# A nanobody against the biofilm growth-associated repressor

A glycine set within a helix, with no side chain to fill the surface above it, was the most distinctive residue of this site on the bacterial biofilm growth-associated repressor. Leucines, a proline and several charged residues lay around it. All structures and binding effects described here were computed, and none was measured.

Target sequence: MIETESAAEMLKAFSHPTRLSILQELLAGPKCVTDLEELLPVRQANLSQHLCVLRNANLVDFAQEGALRCYYLARPRLVGDMLKLLGREEPVIKRSPAQLKADKQRLEKARQRQAGSNSQTQHSPCKSSST

Starting nanobody: QVQLVESGGGSVQAGGSLRLSCVASGDTDSLNIMGWFRQAPGKEREGVAALITFLNRTYYADSVKGRFTVSLDNAKNTVYLQMNSLKPEDTALYYCAALRFAYGASYFGGDADYWGQGTQVTVSA

Residues were numbered sequentially along each chain, without an antibody numbering scheme. Each design was compared with the template, the best design up to that point. The first template was the starting nanobody, which had no reliably modelled binding position.

## Phe54 to Asn and Ser106 to Thr

Substituting Asn for Phe54 in CDR2 and Thr for Ser106 in CDR3 was disfavored by the calculation. An aromatic ring became a small amide and a methyl group was added, but neither nanobody docked convincingly enough to assign contacts.

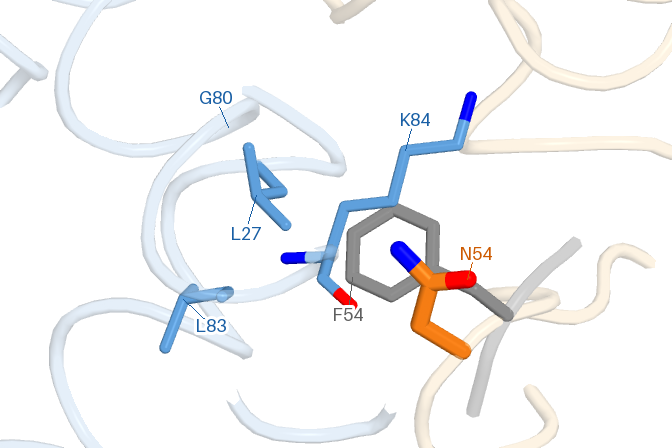
Phe54 to Asn near target Leu27, Gly80, Leu83 and Lys84, with the old side chain gray, the new one orange and target residues blue. Here and below, any dashes link polar atoms that lie close in one sampled model; the text counts only contacts that most of the models share.

## Phe54 to Ile

Phe54 to Ile was predicted to bind more weakly. Isoleucine kept the hydrophobic character without the flat ring, and the placement remained uncertain.

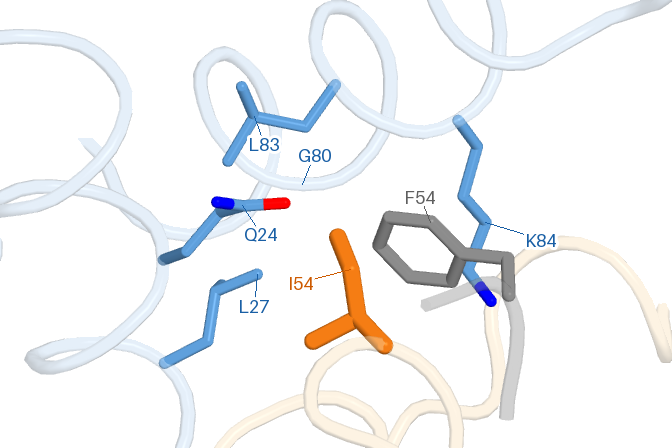
Phe54 to Ile with target Gln24, Leu27, Gly80, Leu83 and Lys84.

## Ser30 to Asn and Phe54 to Gly

Ser30 to Asn in CDR1, combined with Phe54 to Gly, came out behind in the prediction. Glycine removed the side chain altogether, but no dependable interface emerged to explain the loss.

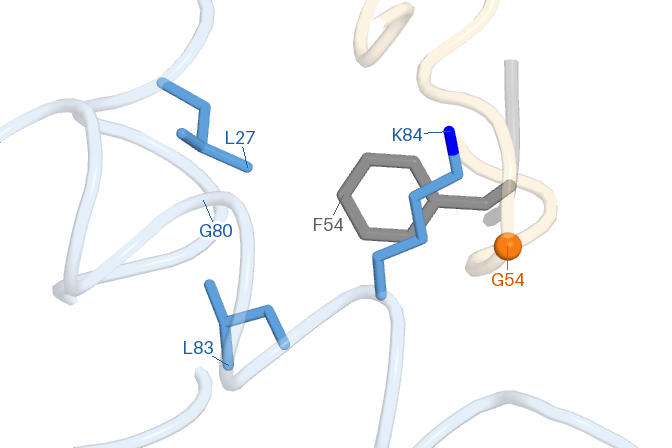
Phe54 to Gly near target Leu27, Gly80, Leu83 and Lys84.

## Phe54 to Tyr

Phe54 to Tyr was computed to be unfavorable. Even an added hydroxyl was costly, for reasons the unresolved binding mode left open.

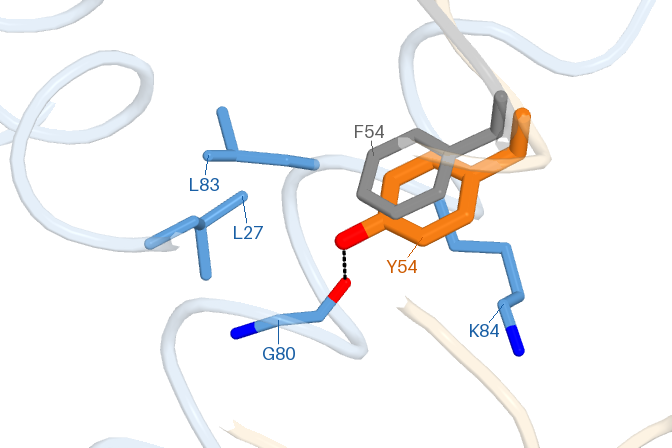
Phe54 to Tyr beside target Leu27, Gly80, Leu83 and Lys84.

## Ile52 to His

Ile52 to His in CDR2 was expected to reduce affinity. A polar ring replaced a branched hydrocarbon, again without trustworthy contacts. The starting nanobody remained the template.

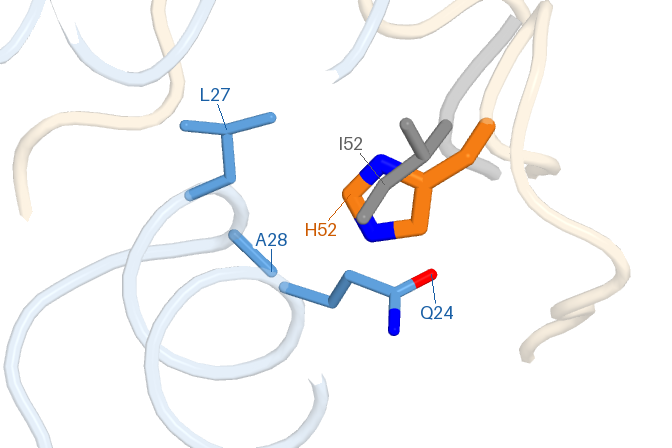
Ile52 to His with target Gln24, Leu27 and Ala28.

## Gly104 to Val

Gly104 to Val in CDR3 was strongly favored by the calculation. A well-defined complex appeared, in which the backbone of Val104 hydrogen-bonded to that of target Leu27 while the residue rested against target Ala28. Glycine could also make such a bond, so valine probably helped by restraining the loop and adding nonpolar surface. This design became the template.

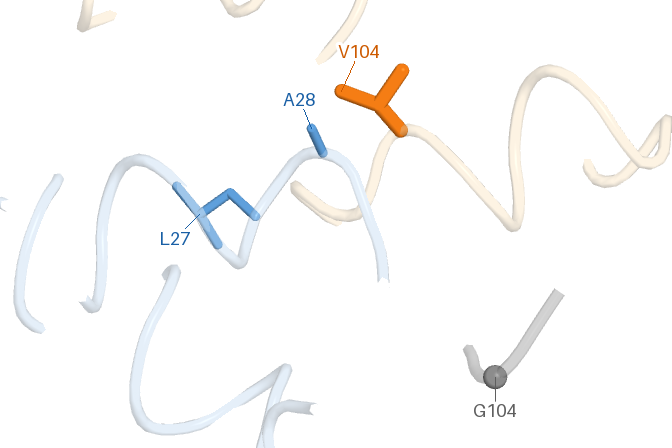
Gly104 to Val near target Leu27 and Ala28, with the old binder laid onto the new pose.

## Phe54 to Tyr, Arg57 to Lys, Tyr59 to Ile and Tyr103 to Lys

Phe54 to Tyr, Arg57 to Lys and Tyr59 to Ile in CDR2, with Tyr103 to Lys in CDR3, came out far behind in the prediction. In the template, Phe54 had lain against target Leu83 and Lys84, Arg57 had paired with target Glu25, and Tyr59 had covered target Ala28. Tyr103 had spanned target Leu27, Gly29, Leu73 and Pro76, a nonpolar patch probably ill suited to lysine. The defined binding mode vanished, though no one substitution could be blamed.

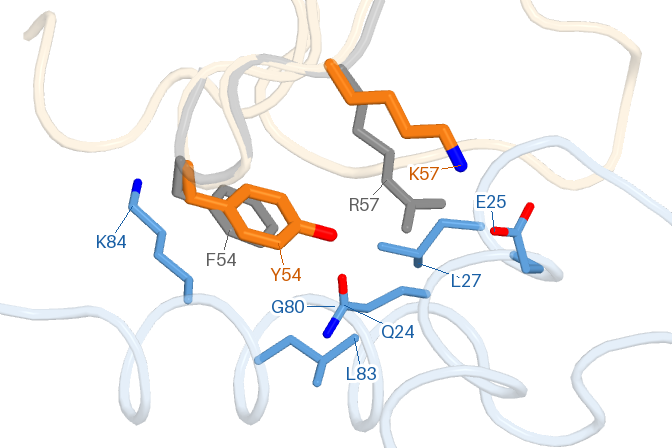
Phe54 to Tyr and Arg57 to Lys, laid onto the earlier design's pose, with target Gln24, Glu25, Leu27, Gly80, Leu83 and Lys84.

## Asn32 to Gly, Arg100 to Asp, Ala102 to Val and Val104 to Ile

Asn32 to Gly in CDR1, with Arg100 to Asp, Ala102 to Val and Val104 to Ile in CDR3, was predicted to bind much more weakly. Asn32 had hydrogen-bonded to target Lys84, Arg100 had lacked a steady partner, and Ala102 had grazed target Leu27 and Gly80. The new design could not be placed reliably. Losing the amide or enlarging the residues at 102 and 104 may have contributed.

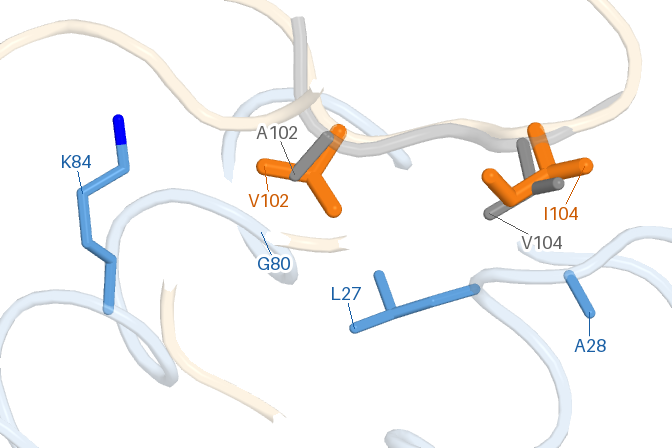
Val104 to Ile and Ala102 to Val near target Leu27, Ala28, Gly80 and Lys84.

## Tyr103 to Val

Tyr103 to Val was computed to be highly unfavorable. Valine only brushed target Leu27, Gly29, Leu73 and Pro76, where the ring had packed. Binder Phe54 gained contact with target Leu27 and Gly80, while binder Asn32 stopped packing against target Lys84. In this template, the ring apparently supplied coverage that valine could not replace.

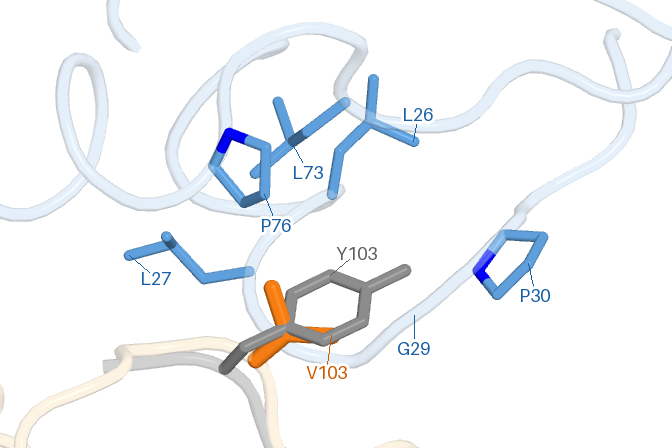
Tyr103 to Val with target Leu27, Gly29, Leu73 and Pro76.

## Asn32 to Arg and Ala102 to Pro

Asn32 to Arg together with Ala102 to Pro was expected to enhance affinity. Arg32 gave up the hydrogen bond to target Lys84 but formed a salt bridge with target Asp81, still lying against the lysine despite their like charges. Pro102 settled on target Pro76, Arg77 and Gly80, where alanine had made little contact.

Elsewhere, binder Asp29 exchanged a backbone hydrogen bond to target Lys84 for a salt bridge, and binder Phe54 reached target Leu27 and Gly80. Binder Tyr103 withdrew from target Leu73 and Pro76. Either substitution could have driven the gain, and both entered the template.

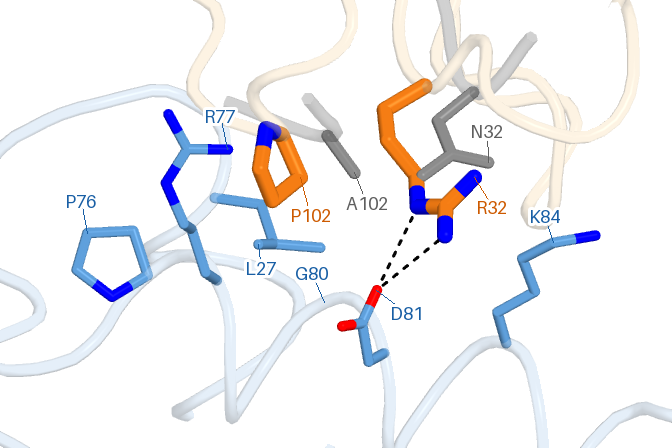
Ala102 to Pro and Asn32 to Arg with target Pro76, Arg77, Gly80, Asp81 and Lys84.

## Leu99 to Met, Arg100 to Asp, Tyr103 to Val and Tyr107 to Phe

The CDR3 substitutions Leu99 to Met, Arg100 to Asp, Tyr103 to Val and Tyr107 to Phe came out ahead in the prediction. Arg100 had sat at the margin of the like-charged target Arg77, whereas Asp100 formed a salt bridge with it. Positions 99 and 107 had no steady target contact before or after.

Val103 again touched the target only lightly, but the tyrosine's packing had already shrunk to target Leu27 and Gly29, and binder Pro102 now extended to Leu27. The ring had perhaps become less necessary. All four substitutions were carried forward, their separate effects unknown.

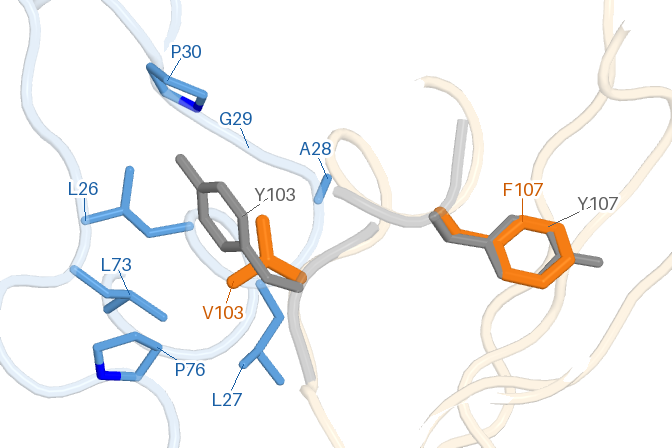
Tyr103 to Val and Tyr107 to Phe, with target Leu27, Ala28, Gly29, Leu73 and Pro76.

## Leu55 to Phe and Phe101 to Val

Leu55 to Phe in CDR2 with Phe101 to Val in CDR3 was disfavored by the calculation. Phe55 kept the contact with target Gln24 and added Leu27, while Val101 retained target Pro76 and Arg77. Binder Val103 packed closer to target Pro76, but binder Pro102 lost target Arg77. These contacts did not clearly explain the decline, although valine offered less surface than the ring.

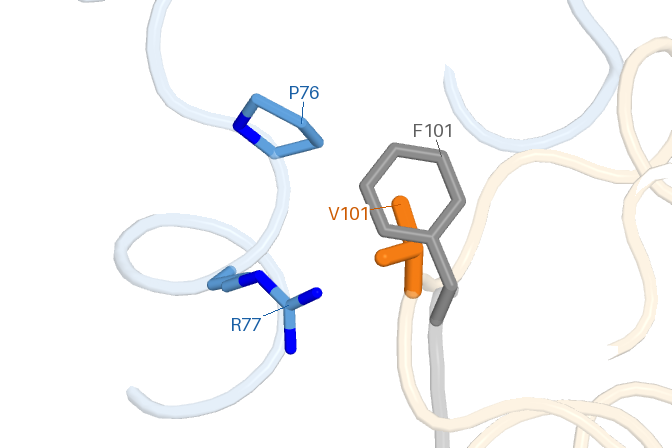
Phe101 to Val beside target Pro76 and Arg77.

## Arg32 to Gly and Phe101 to Tyr

Arg32 to Gly with Phe101 to Tyr was predicted to bind more weakly. Glycine forfeited the salt bridge to target Asp81 and the packing against Lys84. Tyr101 stayed on target Pro76 and Arg77, but binder Asp100 lost its salt bridge to that arginine. Removal of Arg32 was a plausible cause, though it was not isolated.

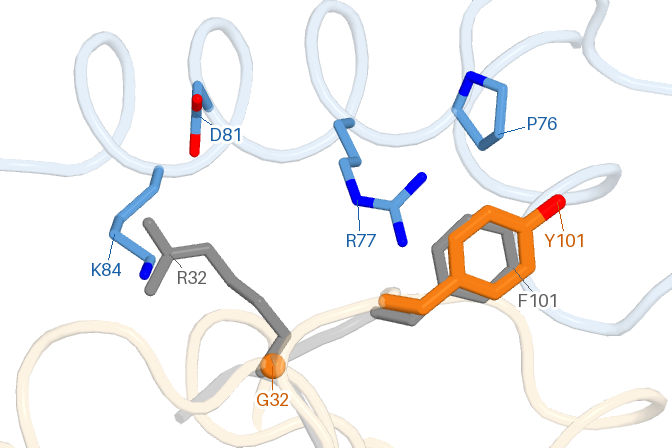
Phe101 to Tyr and Arg32 to Gly with target Pro76, Arg77, Asp81 and Lys84.

## Asp100 to Ser

Asp100 to Ser was computed to be roughly neutral. A hydrogen bond to target Arg77 replaced the salt bridge, suggesting that a small polar partner sufficed. The template kept Asp100.

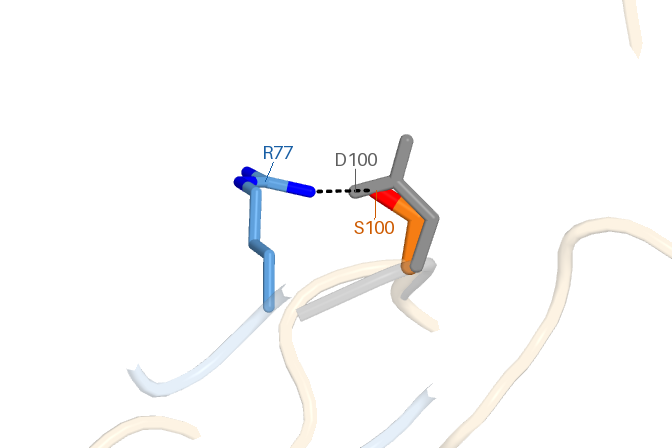
Asp100 to Ser next to target Arg77.

## Asp100 to Glu and Pro102 to Glu

Asp100 to Glu with Pro102 to Glu was expected to reduce affinity sharply. Glu100 made a backbone hydrogen bond to target Arg77 in place of the salt bridge. Glu102 kept target Gly80, lost Leu27, Pro76 and Arg77, and brought negative charge close to target Asp81. Since serine had been tolerated at 100, lost packing and repulsion at 102 seemed the likelier causes.

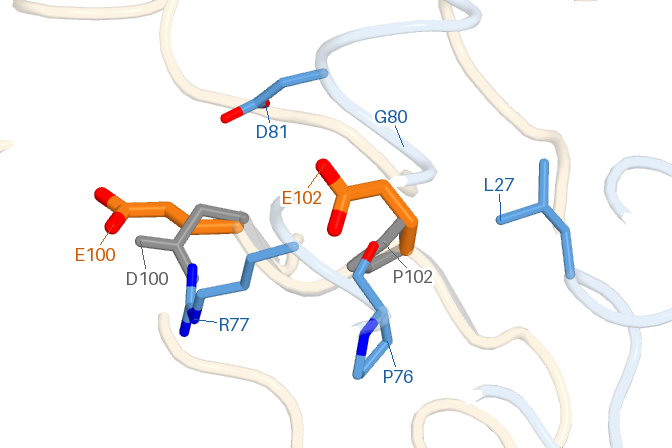
Pro102 to Glu and Asp100 to Glu with target Leu27, Pro76, Arg77, Gly80 and Asp81.

## Leu55 to Phe, Arg57 to Ser, Tyr59 to Gln and Val103 to Ile

Leu55 to Phe, Arg57 to Ser, Tyr59 to Gln and Val103 to Ile together came out far behind in the prediction. Phe55 again added target Leu27, and Ile103 packed more fully than valine on target Leu27, Leu73 and Pro76. However, Ser57 lost the salt bridge to target Glu25, and Gln59 scarcely reached target Ala28. The CDR2 losses may have outweighed the added packing.

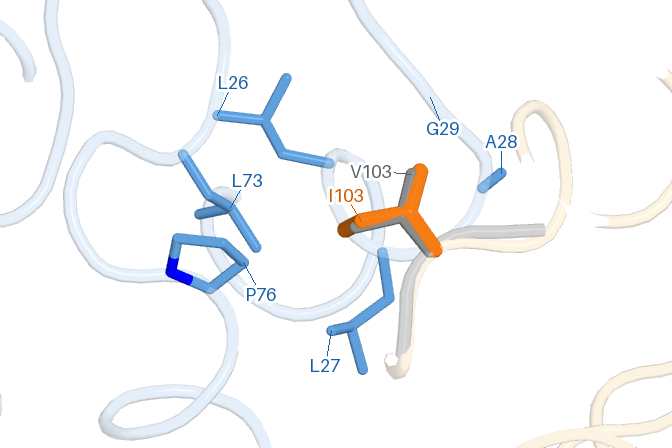
Val103 to Ile with target Leu27, Leu73 and Pro76.

## Pro102 to Val

Pro102 to Val was strongly disfavored by the calculation. Valine retained target Leu27, Pro76 and Gly80 but lost Arg77. The effect spread to CDR2, where Phe54 left target Leu27 and Leu55 left target Gln24. Nonpolar character alone was evidently insufficient, and proline's compact ring and restricted backbone probably helped seat both loops.

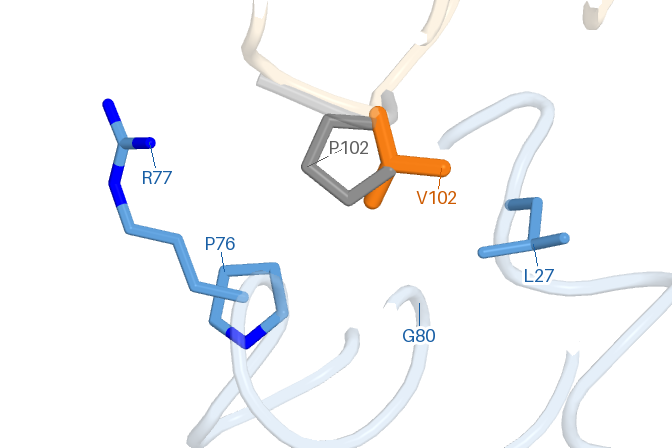
Pro102 to Val with target Leu27, Pro76, Arg77 and Gly80.

## Phe54 to Trp, Val103 to Phe, Val104 to Met and Ala105 to Tyr

Phe54 to Trp, Val103 to Phe, Val104 to Met and Ala105 to Tyr were together predicted to bind far more weakly. Phe54 had fitted against target Leu27, Gly80, Leu83 and Lys84, and Val103 had made only light contact. Val104 and Ala105 had formed backbone hydrogen bonds with target Leu27 and Ala28, respectively. With every substitution adding bulk, no credible complex remained, possibly because crowding prevented this close approach.

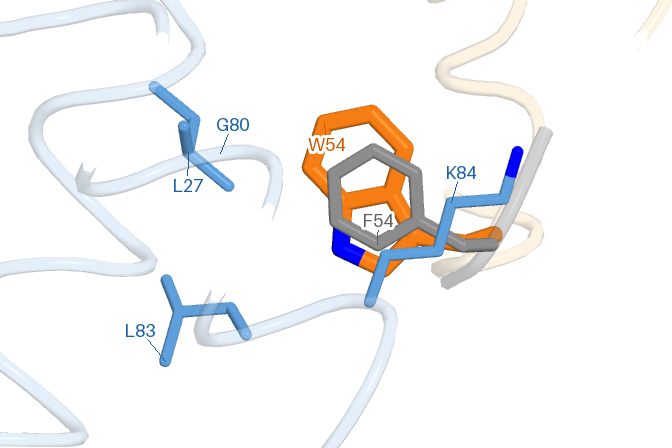
Phe54 to Trp near target Leu27, Gly80, Leu83 and Lys84.

## The resulting nanobody

The best design overall carried Asn32 to Arg, Leu99 to Met, Arg100 to Asp, Ala102 to Pro, Tyr103 to Val, Gly104 to Val and Tyr107 to Phe. It had a confidently modelled interface and was predicted to bind far more tightly than the starting nanobody.

Final sequence: QVQLVESGGGSVQAGGSLRLSCVASGDTDSLRIMGWFRQAPGKEREGVAALITFLNRTYYADSVKGRFTVSLDNAKNTVYLQMNSLKPEDTALYYCAAMDFPVVASFFGGDADYWGQGTQVTVSA

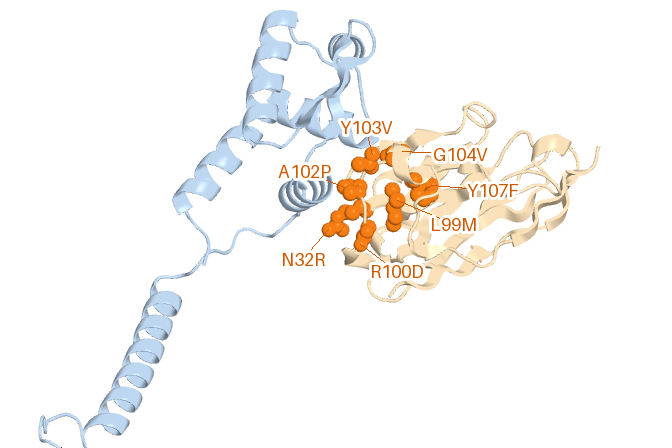
The whole final complex, with the target pale blue, the binder pale orange and side chains that differ from the start as orange spheres.

## What the target wants from a binder

The predictions favored a close nonpolar fit around target Leu27 and Gly80. The clearest preferences were for valine over glycine at binder position 104, whose backbone joined that of Ala105 in bonding to target Leu27 and Ala28, and for proline at 102. Binder Phe54 covered target Leu27, Gly80, Leu83 and Lys84, and no design replacing it came out ahead. Binder Ile52, Leu55, Tyr59 and Phe101 completed the packing.

Around this core, the favored designs paired binder Arg32 with target Asp81 and binder Arg57 with target Glu25, although neither pairing was tested alone. Opposite target Arg77, either Asp or Ser served at position 100. Position 103 depended on its surroundings, with valine costly in an early template but acceptable after neighboring changes.

The calculations argued against valine or negative charge at 102, against stripping the side chains at 32, 57 and 59, and against enlarging several closely fitted residues at once.